The target is a DUF3299 domain-containing protein from Verrucomicrobiota.

Target sequence: MNTHLTFRKIALLLALGFQVAVMNGQAPAPVDLTPKKIVVDGKEMFQLGFDKLSSFTYTLVDAGTGATPEEIEAHLKKDPVPAWVHLYDNQRVMLTGYMMPLQIENGRSKKFVMMRDVNTCCYGAVPNMNDYLVVTMAGEGIEVVQDVPVDLVGVFHIDHRYEGGYVVSLFAMTGEKFLGPRK

Starting nanobody (VHH), numbered sequentially along the chain: QVQLQESGGGLVQAGGSLRLSCATSTHTLSDYSMAWFRQAPGKEREFVAVLNGSDGSTDYANSVKNRFTISRDNAKNTVYLQMNSLKPEDTAVYYCAATTSRFRGYQRFIYDNWGQGTQVTVSS

Computed backbone of the complex, before any changes:
Amino acid sequence: MNTHLTFRKIALLLALGFQVAVMNGQAPAPVDLTPKKIVVDGKEMFQLGFDKLSSFTYTLVDAGTGATPEEIEAHLKKDPVPAWVHLYDNQRVMLTGYMMPLQIENGRSKKFVMMRDVNTCCYGAVPNMNDYLVVTMAGEGIEVVQDVPVDLVGVFHIDHRYEGGYVVSLFAMTGEKFLGPRK
Amino acid sequence: QVQLQESGGGLVQAGGSLRLSCATSTHTLSDYSMAWFRQAPGKEREFVAVLNGSDGSTDYANSVKNRFTISRDNAKNTVYLQMNSLKPEDTAVYYCAATTSRFRGYQRFIYDNWGQGTQVTVSS
Repeated sequence: MNTHLTFRKIALLLALGFQVAVMNGQAPAPVDLTPKKIVVDGKEMFQLGFDKLSSFTYTLVDAGTGATPEEIEAHLKKDPVPAWVHLYDNQRVMLTGYMMPLQIENGRSKKFVMMRDVNTCCYGAVPNMNDYLVVTMAGEGIEVVQDVPVDLVGVFHIDHRYEGGYVVSLFAMTGEKFLGPRK
Repeated sequence: QVQLQESGGGLVQAGGSLRLSCATSTHTLSDYSMAWFRQAPGKEREFVAVLNGSDGSTDYANSVKNRFTISRDNAKNTVYLQMNSLKPEDTAVYYCAATTSRFRGYQRFIYDNWGQGTQVTVSS
């Protein structure tokens, strides 16, 4: 374990005698990426969650990281989205995650974020681009449910877009049916 | 929710300068990421500049880097956009926006507080 560039404060403390090279974490168990299908209302669809979507390292390459237009182009040619994610592109899925509304009308929301965990929007470090996605409901808005995971049926999209030299989106979803909180 | 009011727009010749102001209703301006977006006729609202609330860092769209500067005055609860070396392509309505979220400040969807906009017109 080495390479870190965000530890300026900790690096000073380490100079005082912490020889923290000691590896003492176990490697996390590999995530099972096998596609899983389920039946919802008699229709077969993929089951998808942030256990899979957050399982890879998305390398941010944009103006905020100091990348030139040429570096961004080279990054996109390599396709920074892993091949297994493309299986779900434009496919109906049941997505599990935490909801953060972007608008609320009468306790309902037509546009919201689905996130890996309750803290993604609002605590700790800036989230990685693959830790969340924006949902737009195709039909009526859904009730706002916070702080517990919820299940949503819809069409998943790889929506990798740059604006002004910055990555503004990686994933999105067209929401079709809210299944409510997971028990 | 914070209220935002832009001012300082107007007509200017190419190569000129303007300073936009965004008066805010909050006394805790440093808790917010504050951004400027702009919208030209027939186009979507696009990112211009952000002052990130988390660490005070700034980000600028490539089209405005080294010409525009975002800043704030916490005592006046006001955010500024200094626009230098203006080009006809900078003609747009400019909007101030605010968020407390930790998402990246150049992402338009995170902003739930917007001003009404101020017109900037750059003539050749």

All structures and effects described here are computational predictions, and none has been measured in the laboratory.

## Variant R104L

Arg104, in the binder's CDR3, rests against target Val126 and hydrogen-bonds to the backbone of Pro127. Relative to the starting design, the first lead, R104L is computed to be strongly unfavorable. No reliable binding mode emerges, possibly because leucine lacks arginine's reach and hydrogen-bond donors.

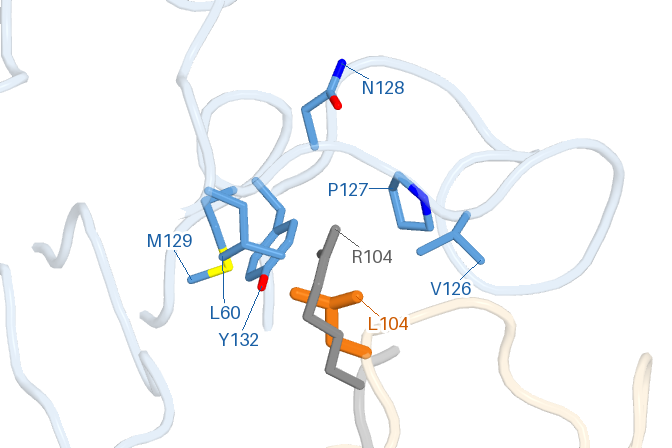
R104L near target Val126 and Pro127, with the old side chain in gray, the new one in orange and target residues in blue. These views use one predicted model apiece and draw its polar contacts as dashes; the discussion ignores those that don't recur across predictions.

## Variant Q107N

Gln107 in CDR3 hydrogen-bonds to target Tyr132 and to the backbone of Val168, against which it also packs. With Q107N, the modelled interface deteriorates. Asparagine keeps the Val168 contacts but seems too short to reach Tyr132. Nearby, binder Arg104 turns toward target Asp62, and binder Tyr106 loses its bond to that residue.

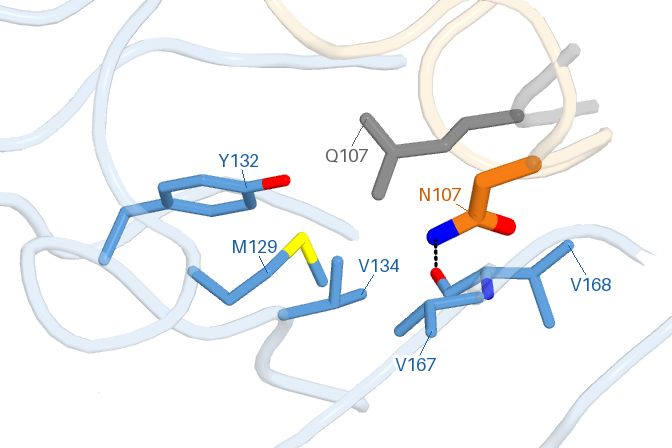
Q107N near target Tyr132 and Val168.

## Variant Y106D

The CDR3 residue Tyr106 hydrogen-bonds to target Asp62 and lies against Tyr166. Y106D is predicted to be highly deleterious. The complex cannot be modelled with confidence; a carboxylate here would plausibly repel Asp62 and offer little nonpolar surface to Tyr166.

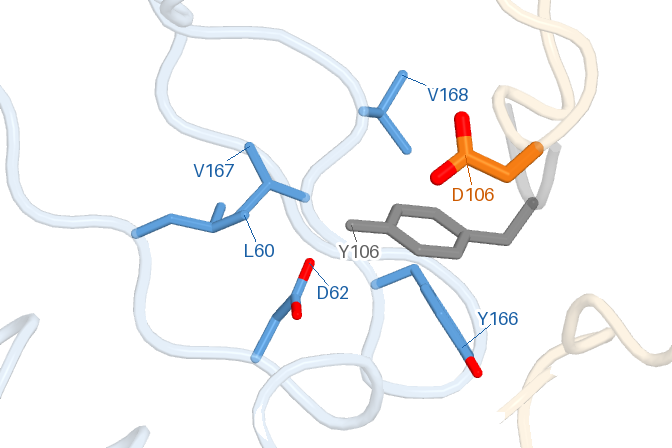
Y106D near target Asp62 and Tyr166.

## Variant F109D

Phe109 in CDR3 covers target Leu102, Val113, Tyr132 and Val134. F109D is predicted to be roughly neutral, and the lead is unchanged. Of these partners aspartate retains only Val134, but it forms a salt bridge with target Lys111, which may offset the lost hydrophobic packing.

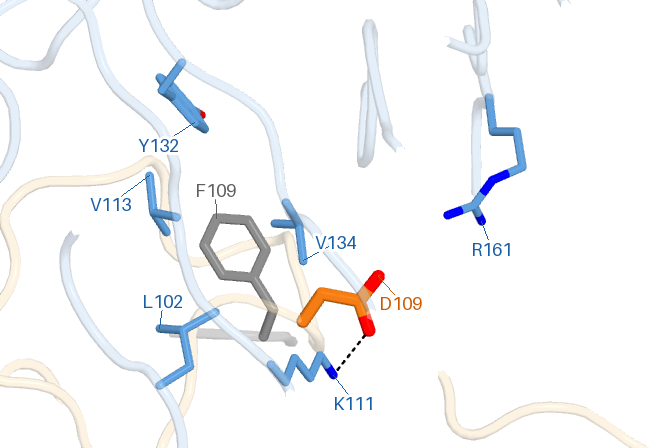
F109D near target Leu102, Lys111 and Val134.

## Variant F103E

The ring of Phe103, in CDR3, sits among target Met100, Cys121, Pro127 and Tyr132. The F103E variant is far inferior by the score. It has no dependable placement on the target, consistent with the cost of burying a charge in a largely nonpolar pocket.

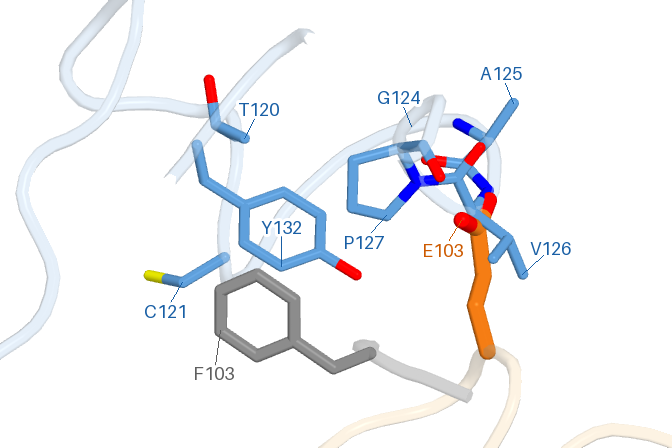
F103E, superimposed on the earlier design's pose, near target Cys121, Pro127 and Tyr132.

## Variant F103L

F103L puts an aliphatic side chain in the same pocket, between target Met100, Cys121, Pro127 and Tyr132. The modelled interface deteriorates sharply. Leucine reaches Pro127 and Tyr132 but not the other two, and binder Arg104 loses its original contacts. Hydrophobicity appears insufficient without the size and flat shape of the ring.

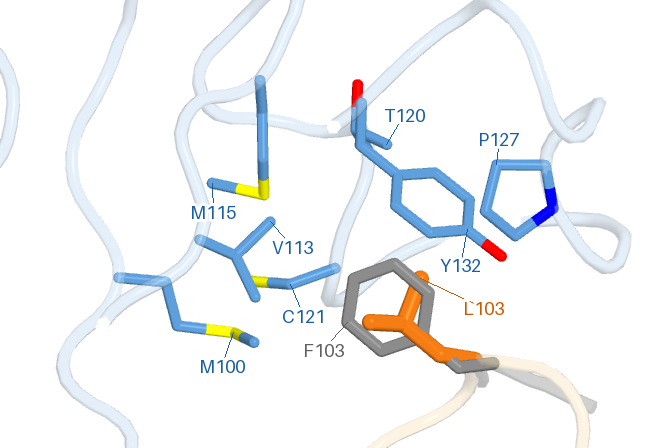
F103L near target Met100, Cys121, Pro127 and Tyr132.

## Variant F109G

F109G removes the side chain that covers target Leu102, Val113, Tyr132 and Val134. This is computed to be very unfavorable. Glycine only grazes the surface, and binder Gln107 loses its bond to the Val168 backbone. Unlike aspartate, glycine offers nothing in exchange for the ring, and it may also loosen the loop.

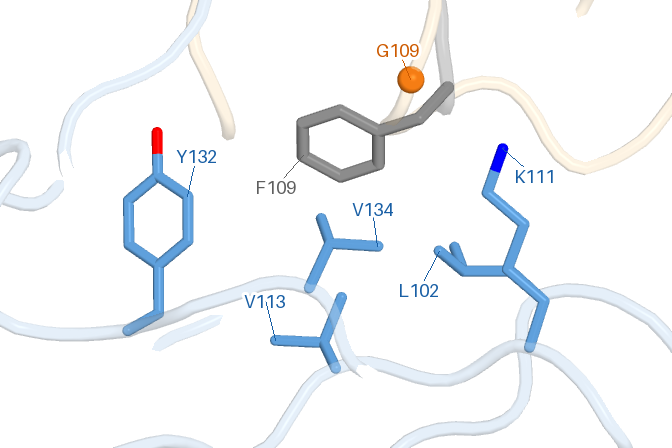
F109G near target Leu102, Val113 and Val134.

## Variant S101T

Ser101 in CDR3 makes only glancing contact with target Cys121. S101T leaves the score essentially level and is not retained. Threonine brushes target Met100, Cys121 and Cys122, apparently too lightly to matter.

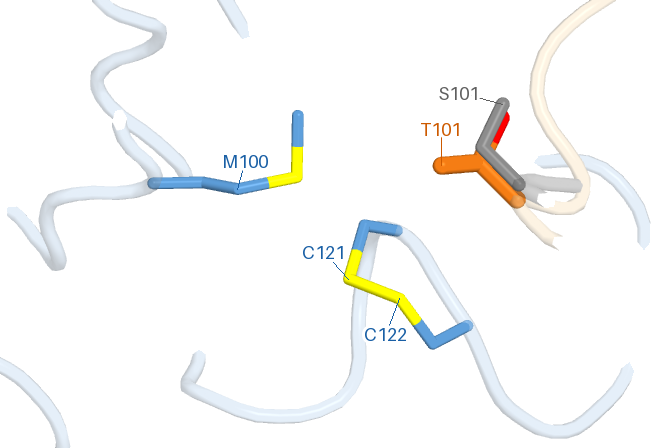
S101T near target Met100, Cys121 and Cys122.

## Variant F103M

In F103M, a flexible thioether replaces the ring that contacts target Met100, Cys121, Pro127 and Tyr132. The mutation is predicted to be deleterious, though less so than F103L. Methionine likewise keeps only Pro127 and Tyr132, and the bond from binder Gln107 to Val168 disappears. Its flexibility may allow a better fit than leucine's without filling the pocket.

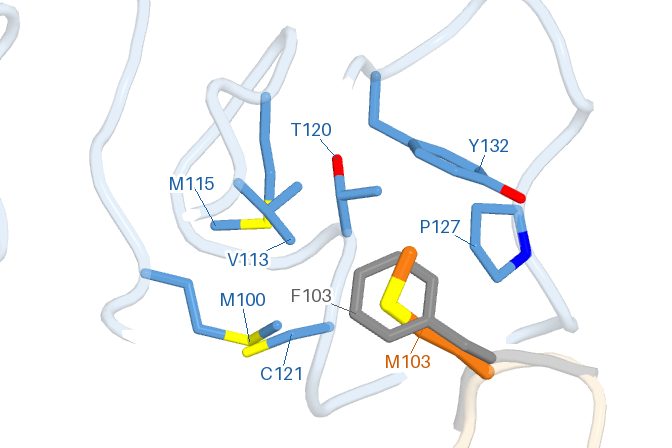
F103M near target Met100, Pro127 and Tyr132.

## Variant Y106V

Y106V shortens the residue that bonds to target Asp62 and lies against Tyr166. The modelled interface improves, and this variant becomes the current lead. Valine keeps the Tyr166 contact without the charge that aspartate introduced. Binder Arg104 leaves Val126 and Pro127 to pack against target Leu60, form a salt bridge with Asp62 and bond to the Val167 backbone, while binder Arg108 loses its salt bridge with target Glu163.

The smaller side chain probably makes room for Arg104. Pairing with Asp62 cannot be the whole explanation, since it also occurs in Q107N and F109D without a net gain.

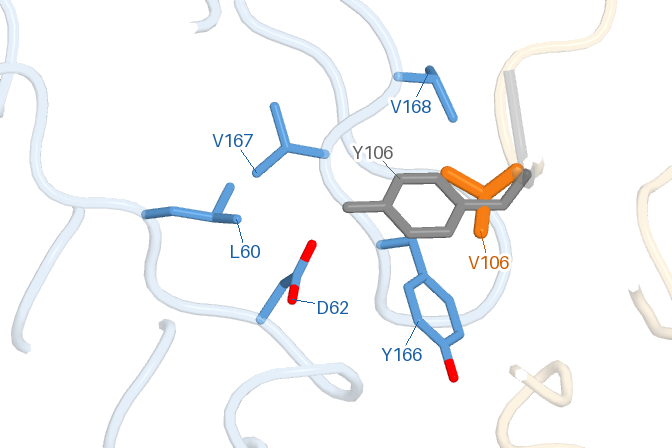
Y106V near target Leu60, Asp62, Tyr166 and Val167.

## Variant D59R

In the current lead, Asp59 of CDR2 both hydrogen-bonds to and packs against target Tyr166. D59R is markedly inferior by the score. Arginine contacts target Val126 instead, and the nanobody shifts: framework residues Phe47 and Tyr60 lose Tyr166, and framework Asn62 loses its backbone bond to target Gly164. The long cationic side chain appears to dislodge this whole patch, and new contacts elsewhere do not compensate.

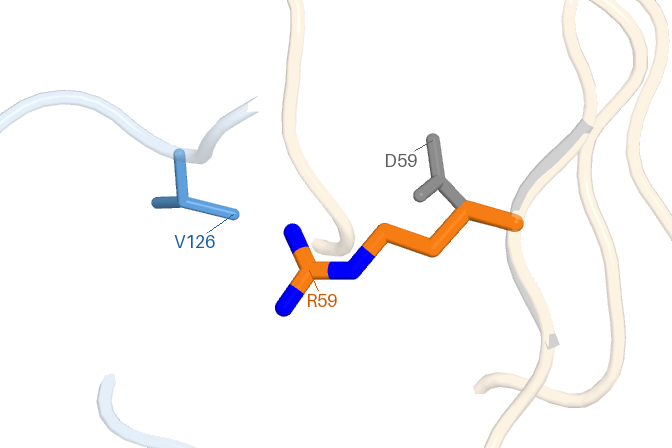
D59R near target Val126, with the old binder superimposed on the new pose.

## Variant Q107R

Q107R lengthens the side chain that links target Tyr132 and Val168 and gives it a charge. The effect is computed to be strongly unfavorable. Arginine preserves the Val168 contacts but, like asparagine, loses the bond to Tyr132. It also approaches target Arg161, and repulsion may explain the heavier penalty.

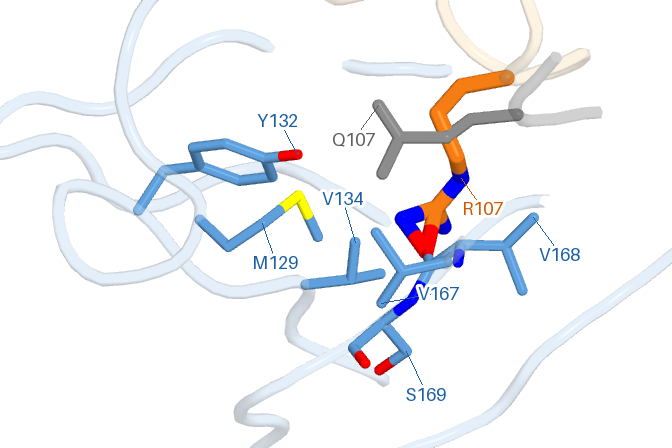
Q107R near target Tyr132 and Val168.

## Variant S101R

S101R places a long, basic residue where serine scarcely reaches target Cys121. It is predicted to be beneficial and joins Y106V in the current lead. Arginine packs against target Met100 and hydrogen-bonds to the backbone of target Pro101, although binder Arg102 loses contact with target Tyr123. Length probably allows interactions that serine and threonine cannot make.

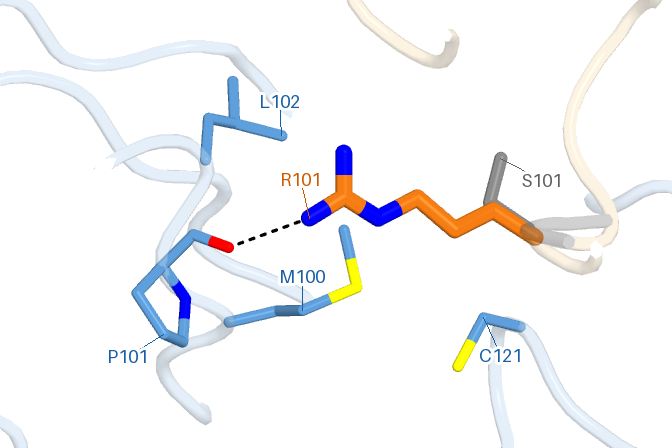
S101R near target Met100, Pro101 and Cys121.

## Variant S33N

Ser33 in CDR1 has no persistent contact with the target. S33N is predicted to be about neutral and is not carried forward. Asparagine also finds no steady partner, as expected for a position outside the interface.

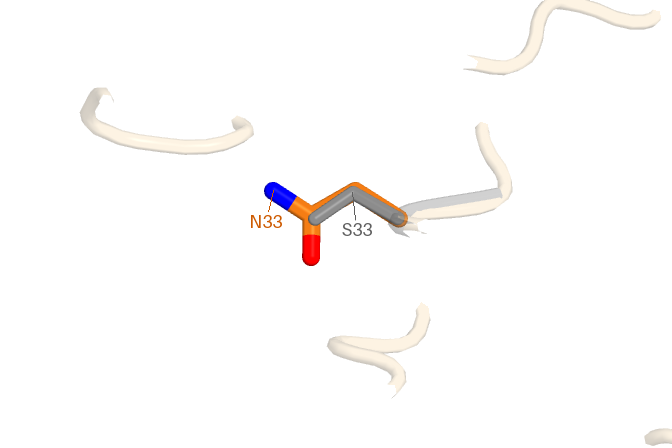
S33N, with no target residue close enough to be drawn.

## Variant R104N

Arg104 now packs against target Leu60 and Met129, pairs with Asp62 and bonds to the Val167 backbone. On mutation to asparagine, the modelled interface deteriorates. Only a faint contact with target Val126 is left. Together with R104L, this suggests that the site needs both length and a charged, hydrogen-bonding tip.

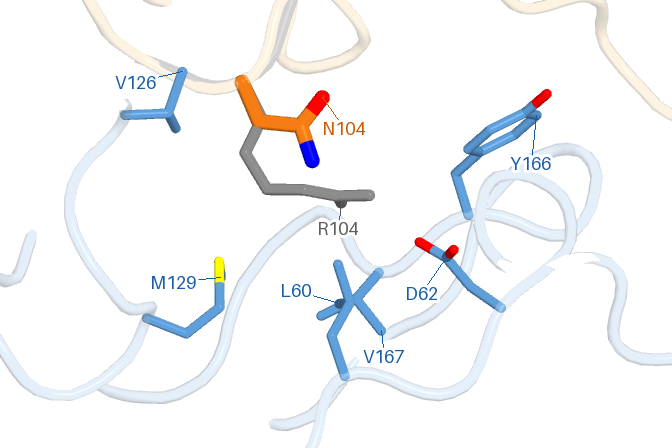
R104N near target Leu60, Asp62, Val126 and Met129.

## Variant F103R

In the current lead, Phe103 contacts target Val113 as well as Met100, Cys121, Pro127 and Tyr132. F103R is computed to be highly unfavorable. As with glutamate, no trustworthy complex is obtained, suggesting that the pocket rejects charge of either sign.

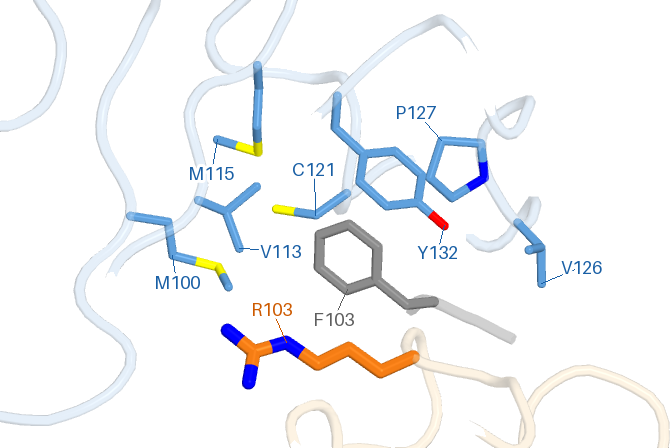
F103R, superimposed on the earlier design's pose, near target Met100, Val113, Pro127 and Tyr132.

## Variant S54Y

Ser54 in CDR2 lies at the margin of the interface, just touching target Val126. S54Y is about equivalent to the current lead by the score and is not adopted. Tyrosine packs against Val126 and binder Arg102 gains a bond to the target Gly124 backbone, but Phe103 loses Val113. These changes may cancel.

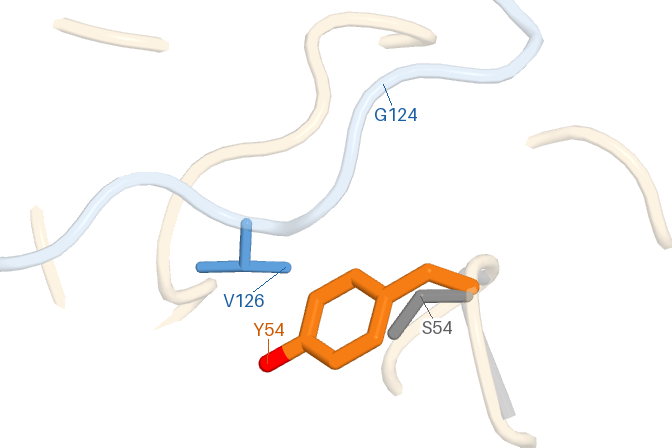
S54Y near target Gly124 and Val126.

## Requirements of the target

The best design combines S101R and Y106V. It is far superior to the starting nanobody by the score, and its interface is predicted with confidence.

Final sequence: QVQLQESGGGLVQAGGSLRLSCATSTHTLSDYSMAWFRQAPGKEREFVAVLNGSDGSTDYANSVKNRFTISRDNAKNTVYLQMNSLKPEDTAVYYCAATTRRFRGVQRFIYDNWGQGTQVTVSS

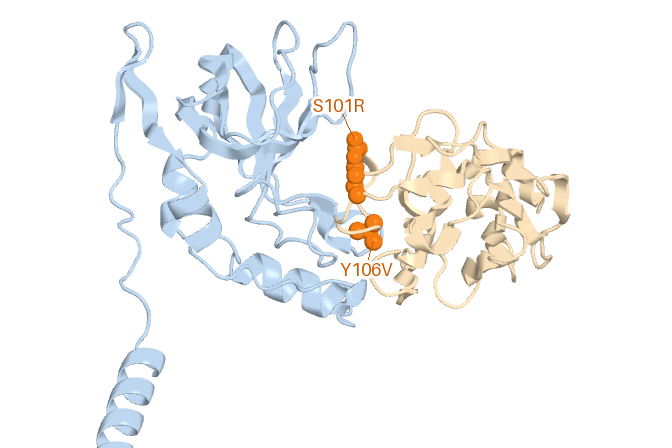
The final complex, with the target in pale blue, the binder in pale orange and the side chains of S101R and Y106V as orange spheres.

The predictions favor an interface carried mainly by CDR3. At binder position 103, phenylalanine fills the pocket of target Met100, Val113, Cys121, Pro127 and Tyr132 better than any aliphatic or charged replacement tried. Arginine is preferred at 101, reaching target Met100 and the Pro101 backbone, and at 104, pairing with target Asp62. A compact, nonpolar valine suits 106, against target Tyr166, and glutamine at 107 has the length to bridge target Tyr132 and Val168. Position 109 accepts either a ring over target Leu102, Val113 and Val134 or, in the starting design, an aspartate paired with Lys111.

Outside CDR3, the models favor preserving binder Phe47, Asp59, Tyr60 and Asn62 against target Tyr166 and Gly164, while the mutations tried at 33 and 54 make little difference. They disfavor charge at 103, shorter side chains at 104, an acid at 106, glycine at 109, asparagine at 107, and arginine at either 59 or 107.